Mutational analysis of a minibinder against a NUDIX hydrolase

The target is a NUDIX hydrolase, or one domain of it, with the sequence: MGASLDIVSRGPGIRTLPKRTHVQYAALCYRVRDGKVQILLITSRGRRRWTLPKGWPMQGRSPAKAAAREAWEEAGVKGLVDELCVGGYSYQKRSSNRPHMALVYPLEVVELDKKFPERRERKQRWVSPKRAAEMVDHPELAKLLLGFRPFSRKH

The starting design is a 69-residue minibinder with the sequence: DDFNMSFQFDPNDSVAEHILQTRAIILFIENQIEARKTPKKDKKIRKKLRKKLAVLQEYLEYLEELENQ

Folding the sequences together gives this model.
């Protein structure tokens, strides 16, 4: 019999959301086909709205690498992420009803995995920057997508 | 009611240019907080602004680490 009482001492404790992070890190996954930029959008889980892959900070990873990890987990993307973000936008999280900000890191797609953690939970589409701006619900994210131009930094 | 914002860097901006622009955005948000002095009426918007400020301050710290590598 080896039950631990430490779990009980937490009381009605809620597994807390990351407390000091008012930020998420999003991946603007892109590719260039015939001289044209395409951006990958995915649906969110709850309301199935078009957005970027994104998630919370991860211990031991830079913001850019955390965004890249989320891109793989949510969309099966592997690629080259820039440590300098393209910008940021504010949004409101559905579950907490609190505004949050996302920093957006450009990720040049190199490979698309067919098997990844959330492949059955999210739809995805490759679209032009203009179309991406039309598809997302957040006006501030739409501004970022419309203005995106990726060519100047090489990995 | 919410202070929604976005900001965007040029794809050619250097680390130094990111630092300069991030500091300018921080100052802008600080001025927005300073302008909202009413204890009850402005409390919610000041809290939201401080959350945005914290995000930018963290990005600034990261940029400064990159510059000092």

All structures and effects on binding described here are computed predictions, and none is a laboratory measurement.

The first mutant combines M5F, H18Q, K48E and V55A, and it greatly underperforms the starting design in silico. Originally, binder M5 touches target M101, binder H18 touches target L84, and binder V55 sits against target H22, V23, M101 and L103, while binder K48 has no stable partner. The mutant cannot be placed reliably on the target. Alanine may underfill the largely hydrophobic site at position 55, but the mutations cannot be judged separately.

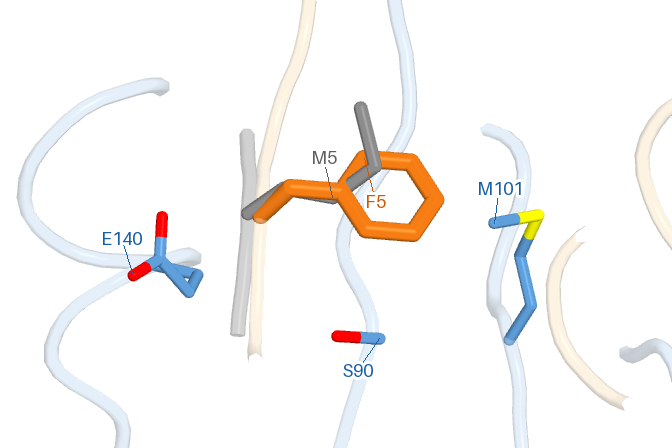
M5F near target S90, M101 and E140, with the old side chain in gray, the new one in orange and target residues in blue. The close-ups each come from a single predicted structure, whose polar contacts are dashed; the text goes by what most predictions agree on, which may be fewer bonds.

Q8M alone is predicted to diminish binding sharply. Q8, on the binder's strand, lies against target L144 and G147 and hydrogen bonds to the G147 backbone. Methionine cannot donate that bond, but without a dependable structure for the mutant, the cause of so large a drop is unsettled.

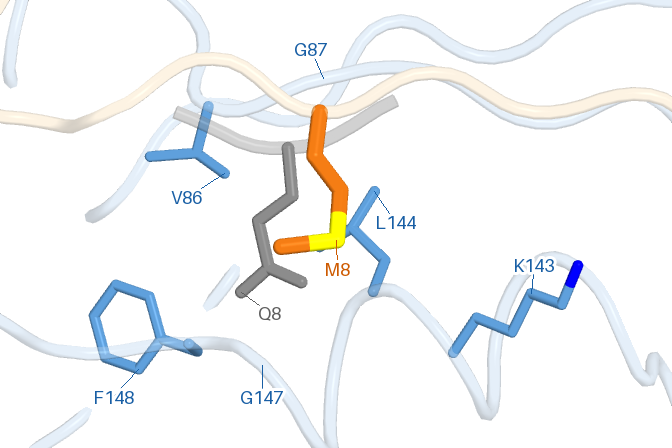
Q8M beside target K143, L144, G147 and F148.

A mutant with M5F, F7S, S14I and H18L also underperforms by a wide margin in silico. Binder F7 pairs backbone to backbone with target G88 and contacts target G87 and M101, whereas binder S14 only grazes target L84. No convincing complex emerges after the changes. Loss of the F7 ring is a plausible cause, although M5F is shared with the first mutant and may contribute.

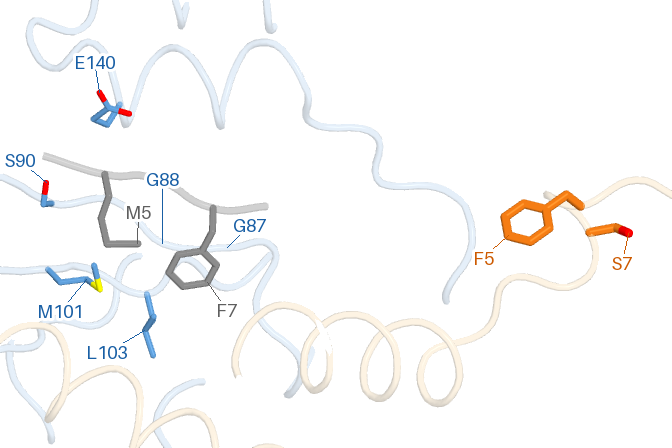
M5F and F7S overlaid on the earlier pose, with target G87, G88, S90 and M101.

K52Y is predicted to boost binding greatly, and this mutant becomes the working design. The lysine, on the binder's second helix, contacts target M101. The tyrosine keeps that contact and also reaches target S90 as the binder shifts. A flat aromatic ring probably covers the methionine and the adjoining target strand better than a flexible, charged side chain does.

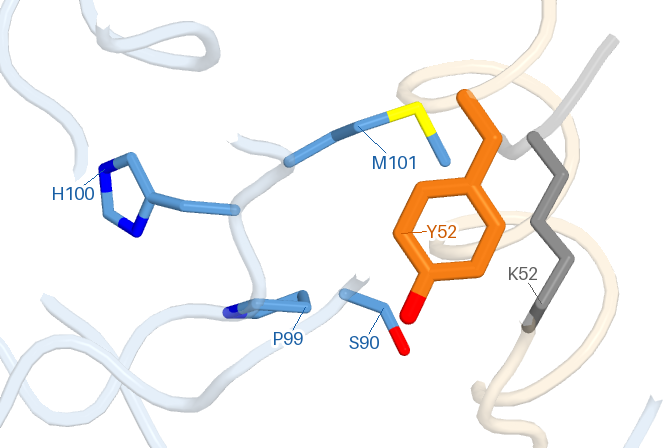
K52Y with target S90, P99, H100 and M101.

Adding D2S, F3V, P11Q and Y52W gives a mutant that underperforms the working design in silico. Binder W52 extends to target G88 and Y89, and binder Q11 meets target V86, F148, R149 and P150. Binder S2 stays free, and V3 skims target S90. However, the binder moves, its M5 and F7 lose target M101, and its Y59 loses target L103. The larger ring may displace these hydrophobic contacts, though its effect is not isolated.

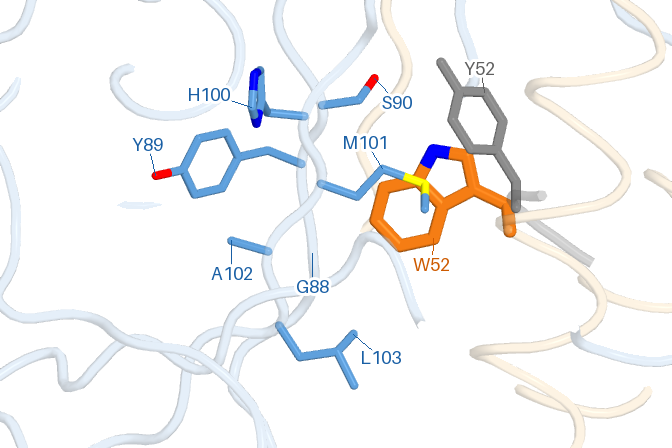
Y52W among target G88, Y89, S90 and M101.

Together, N4D, F9P, K48I and E58I strongly diminish predicted binding. In the working design, binder F9 rests on target C85, V86 and G87 and shares a backbone hydrogen bond with V86. Binder N4 and K48 touch target E140 and P99, respectively, and binder E58 has no consistent contact. The mutant's position is uncertain, but proline lacks a backbone NH and could disrupt strand pairing, while aspartate could repel target E140.

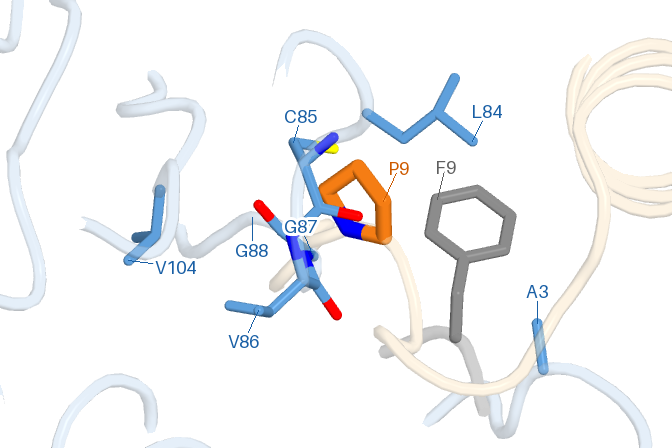
F9P superimposed on the earlier pose, with target C85, V86 and G87.

The combination of S6D, F9R, K48A and Y62Q underperforms severely in silico, with no well-defined complex. Beforehand, binder S6 lies against target Y89 and E140, and binder Y62 against target S62, P63 and E83. The mutant removes two aromatic rings from the interface and puts an acid beside target E140, any of which might be costly.

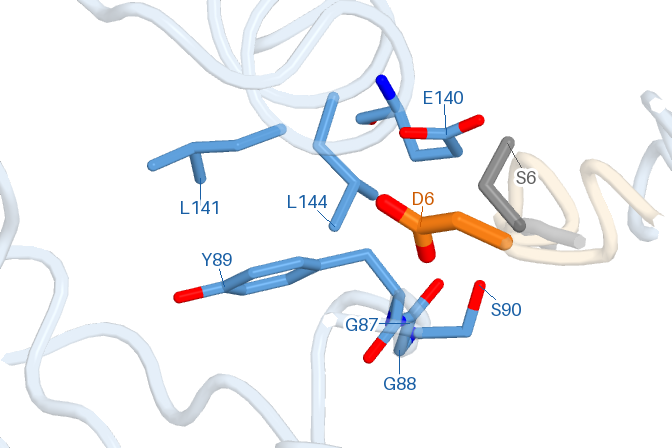
S6D overlaid on the earlier pose, near target Y89, E140 and L144.

D10T leaves predicted binding about the same and is not kept. Neither aspartate nor threonine at this binder loop position makes a lasting target contact, which suggests that the negative charge matters little.

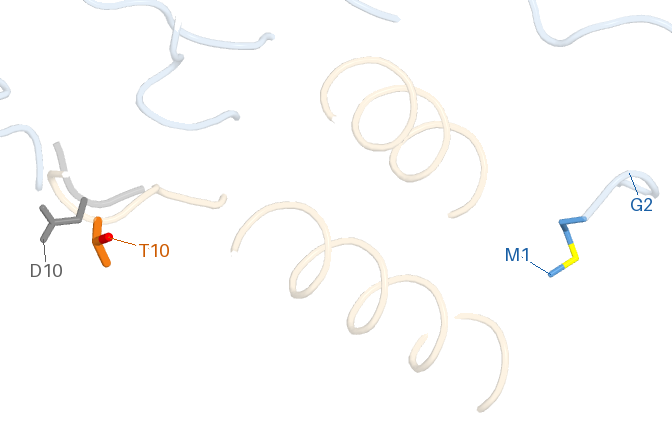
D10T with target M1 and G2.

D2E likewise performs on a par with the working design in silico and is not adopted. Binder D2 has no stable partner, and the longer glutamate just brushes target R10. Any attraction between these opposite charges appears too fleeting to help.

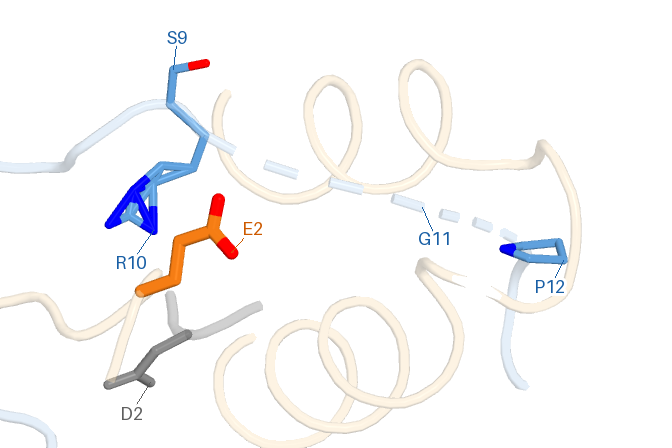
D2E near target S9, R10, G11 and P12.

Q8M, F9N, H18W and F28T together are predicted to diminish binding greatly. Besides altering the strand and the contact with target L84, this set removes binder F28, which lies on target L5 and I7. The mutant has no reliable placement. Trading two phenylalanines for small polar residues may sacrifice hydrophobic packing, but Q8M is also a suspect, given its earlier result alone.

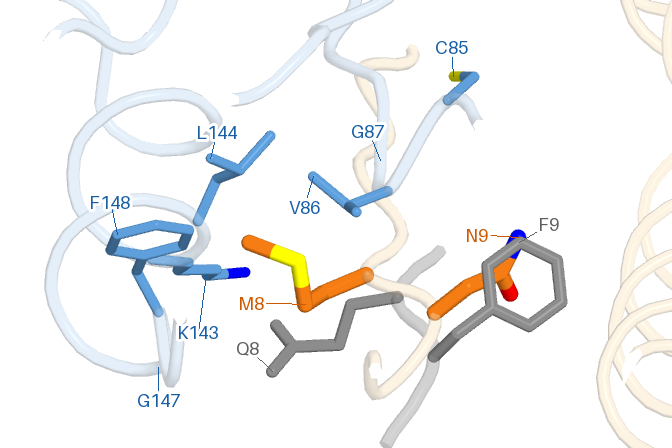
Q8M and F9N with target C85, V86, L144 and G147.

With H18N, computed binding is essentially unchanged, and histidine is retained. The smaller asparagine only skims target L84 and C85. As the binder shifts, its N12 gains a hydrogen bond to target S152 and its F9 loses target G87, so gains and losses may offset each other.

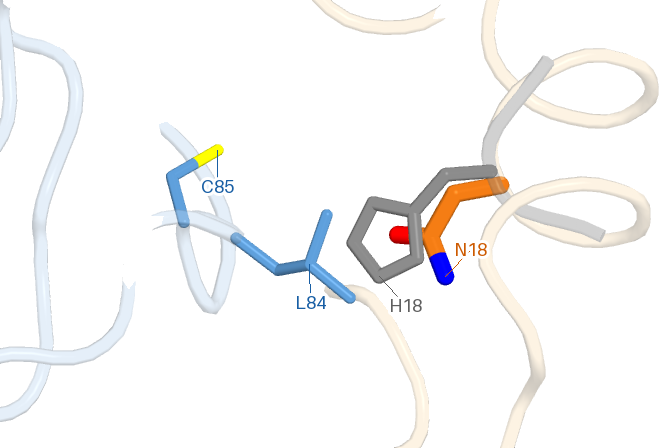
H18N beside target L84 and C85.

F3N underperforms the working design in silico. Neither residue holds a steady target contact from this position in the binder's N-terminal loop. The binder does move, but the contacts do not explain the loss.

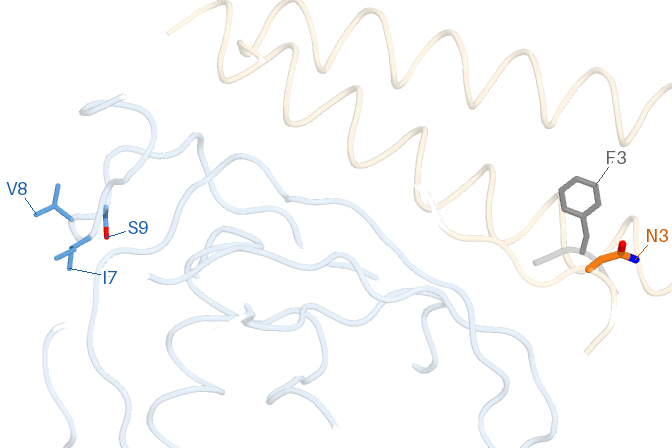
F3N with target I7, V8 and S9.

F9K on its own sharply diminishes predicted binding. The phenylalanine covers target C85, V86 and G87, whereas the lysine mutant yields no trustworthy complex. Lysine could in principle keep the backbone bond to target V86, so the side chain itself seems to matter. A need for hydrophobic bulk here would also fit the mutants carrying proline, arginine or asparagine at this position.

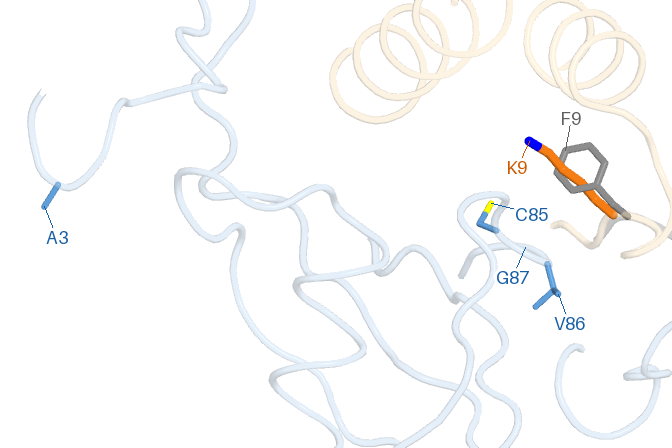
F9K next to target C85, V86 and G87.

N12G outperforms the working design in silico and is carried forward alongside K52Y. The asparagine, in the loop after the binder's strand, grazes target F151. The glycine lightly touches target F151 and R153 in a shifted complex. Such faint contacts explain little, but glycine allows backbone angles that other residues disfavor and may let the loop settle more easily.

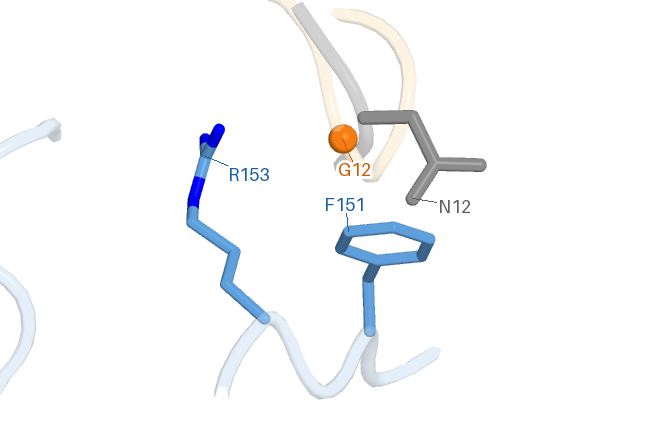
N12G near target F151 and R153.

A mutant carrying V15K, H18F, L53P and L63Y greatly underperforms the new working design in silico. Binder V15 and H18 both lean on target L84, which binder L63 also just reaches, while binder L53 makes no regular target contact. No clear bound arrangement is found for the mutant. Proline could break the second helix, and lysine would bring charge against the target leucine, but neither effect is tested alone.

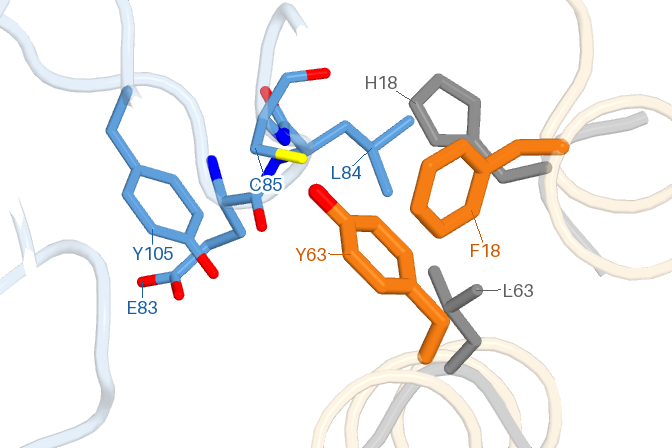
H18F and L63Y placed on the earlier pose, with target E83, L84, C85 and Y105.

Y59T is predicted to diminish binding by a large margin. Binder Y59 lies against target C85 and L103 and hydrogen bonds to the C85 backbone. Threonine keeps only a marginal contact with L103, and the binder shifts. Although it also has a hydroxyl, threonine is probably too short to reach the target backbone or fill the space left by the ring.

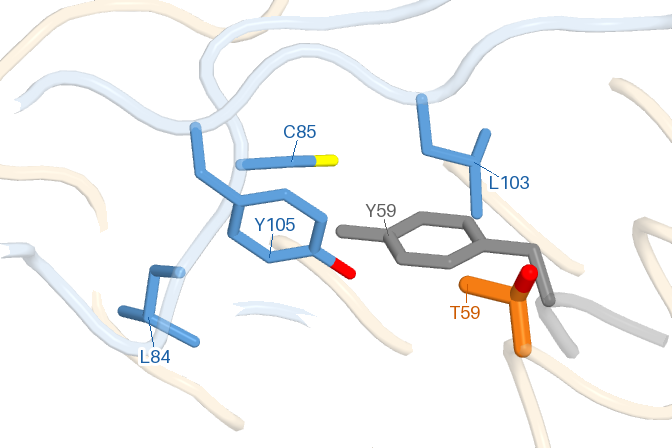
Y59T with target L84, C85, L103 and Y105.

H18Q roughly matches the working design in silico and is not carried forward. Glutamine preserves the contact with target L84 and adds a hydrogen bond to the target C85 backbone. In the shifted complex, binder F7 gains target L103, binder F9 gains packing against target V86, and binder Y62 bonds to the target E83 backbone. These additions bring no clear predicted benefit. The result also suggests that H18Q was not the main problem in the first mutant, although the background differs.

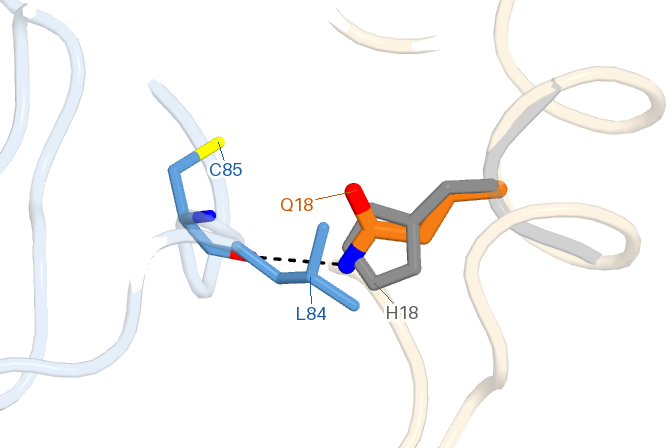
H18Q beside target L84 and C85, with the old binder overlaid on the new pose.

N4H, Q8M, D10K and K51V together are predicted to boost binding, and all four enter the working design. The binder shifts, but these positions keep their partners: H4 touches target E140, M8 lies on target L144 and G147, V51 meets target H22 and P99, and K10 remains free. Histidine may suit the nearby acid and valine the target's rings, but no single mutation can be credited. M8 gives up the hydrogen bond to target G147, so that bond is dispensable here. The contrast with Q8M in the starting design suggests that its effect depends on the surrounding sequence.

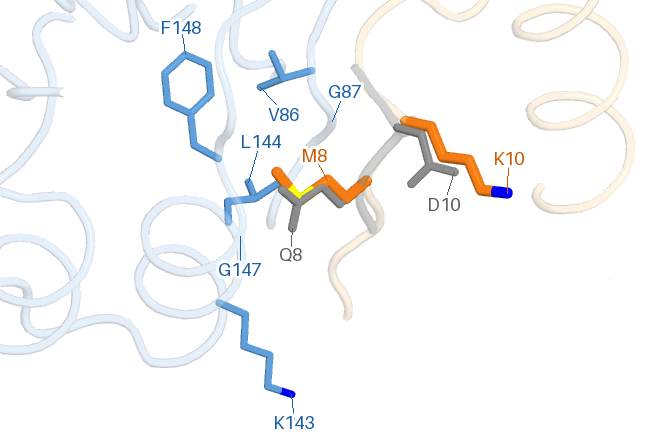
Q8M and D10K with target K143, L144, G147 and F148.

This mutant is the best design overall and far outperforms the starting design in silico, with a confidently modelled interface. It carries N4H, Q8M, D10K, N12G, K51V and K52Y, and its sequence is: DDFHMSFMFKPGDSVAEHILQTRAIILFIENQIEARKTPKKDKKIRKKLRVYLAVLQEYLEYLEELENQ

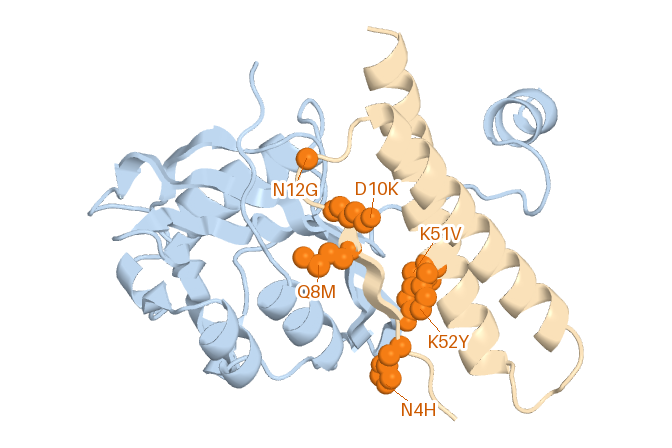
The whole final complex, with the target in pale blue, the binder in pale orange and side chains that differ from the start as orange spheres.

Against this target, the predictions favor a binder strand that pairs with a target strand, supported by a helix covering the hydrophobic surface next to it. Binder M5, F7 and F9 make backbone hydrogen bonds with target S90, G88 and V86, respectively, and all carry large nonpolar side chains. The evidence is firmest for phenylalanine at position 9, since positions 5 and 7 change only in combinations. On the second helix, the predictions favor tyrosine at 52, over target S90 and M101, and at 59, where it both packs and bonds to the target C85 backbone. Binder V55, against target V23, M101 and L103, and binder Y62, near target P63 and E83, extend this face, though neither is tested alone.

At the margins, the predictions favor glycine at binder position 12 and retaining phenylalanine at 3, and they tolerate glutamate at 2, threonine or lysine at 10, and asparagine or glutamine at 18. They argue against a positive charge at 9 and a short side chain at 59. Less directly, they disfavor proline within the strand or second helix, acidic residues beside target E140, and added contacts that come at the expense of packing on target M101 and L103.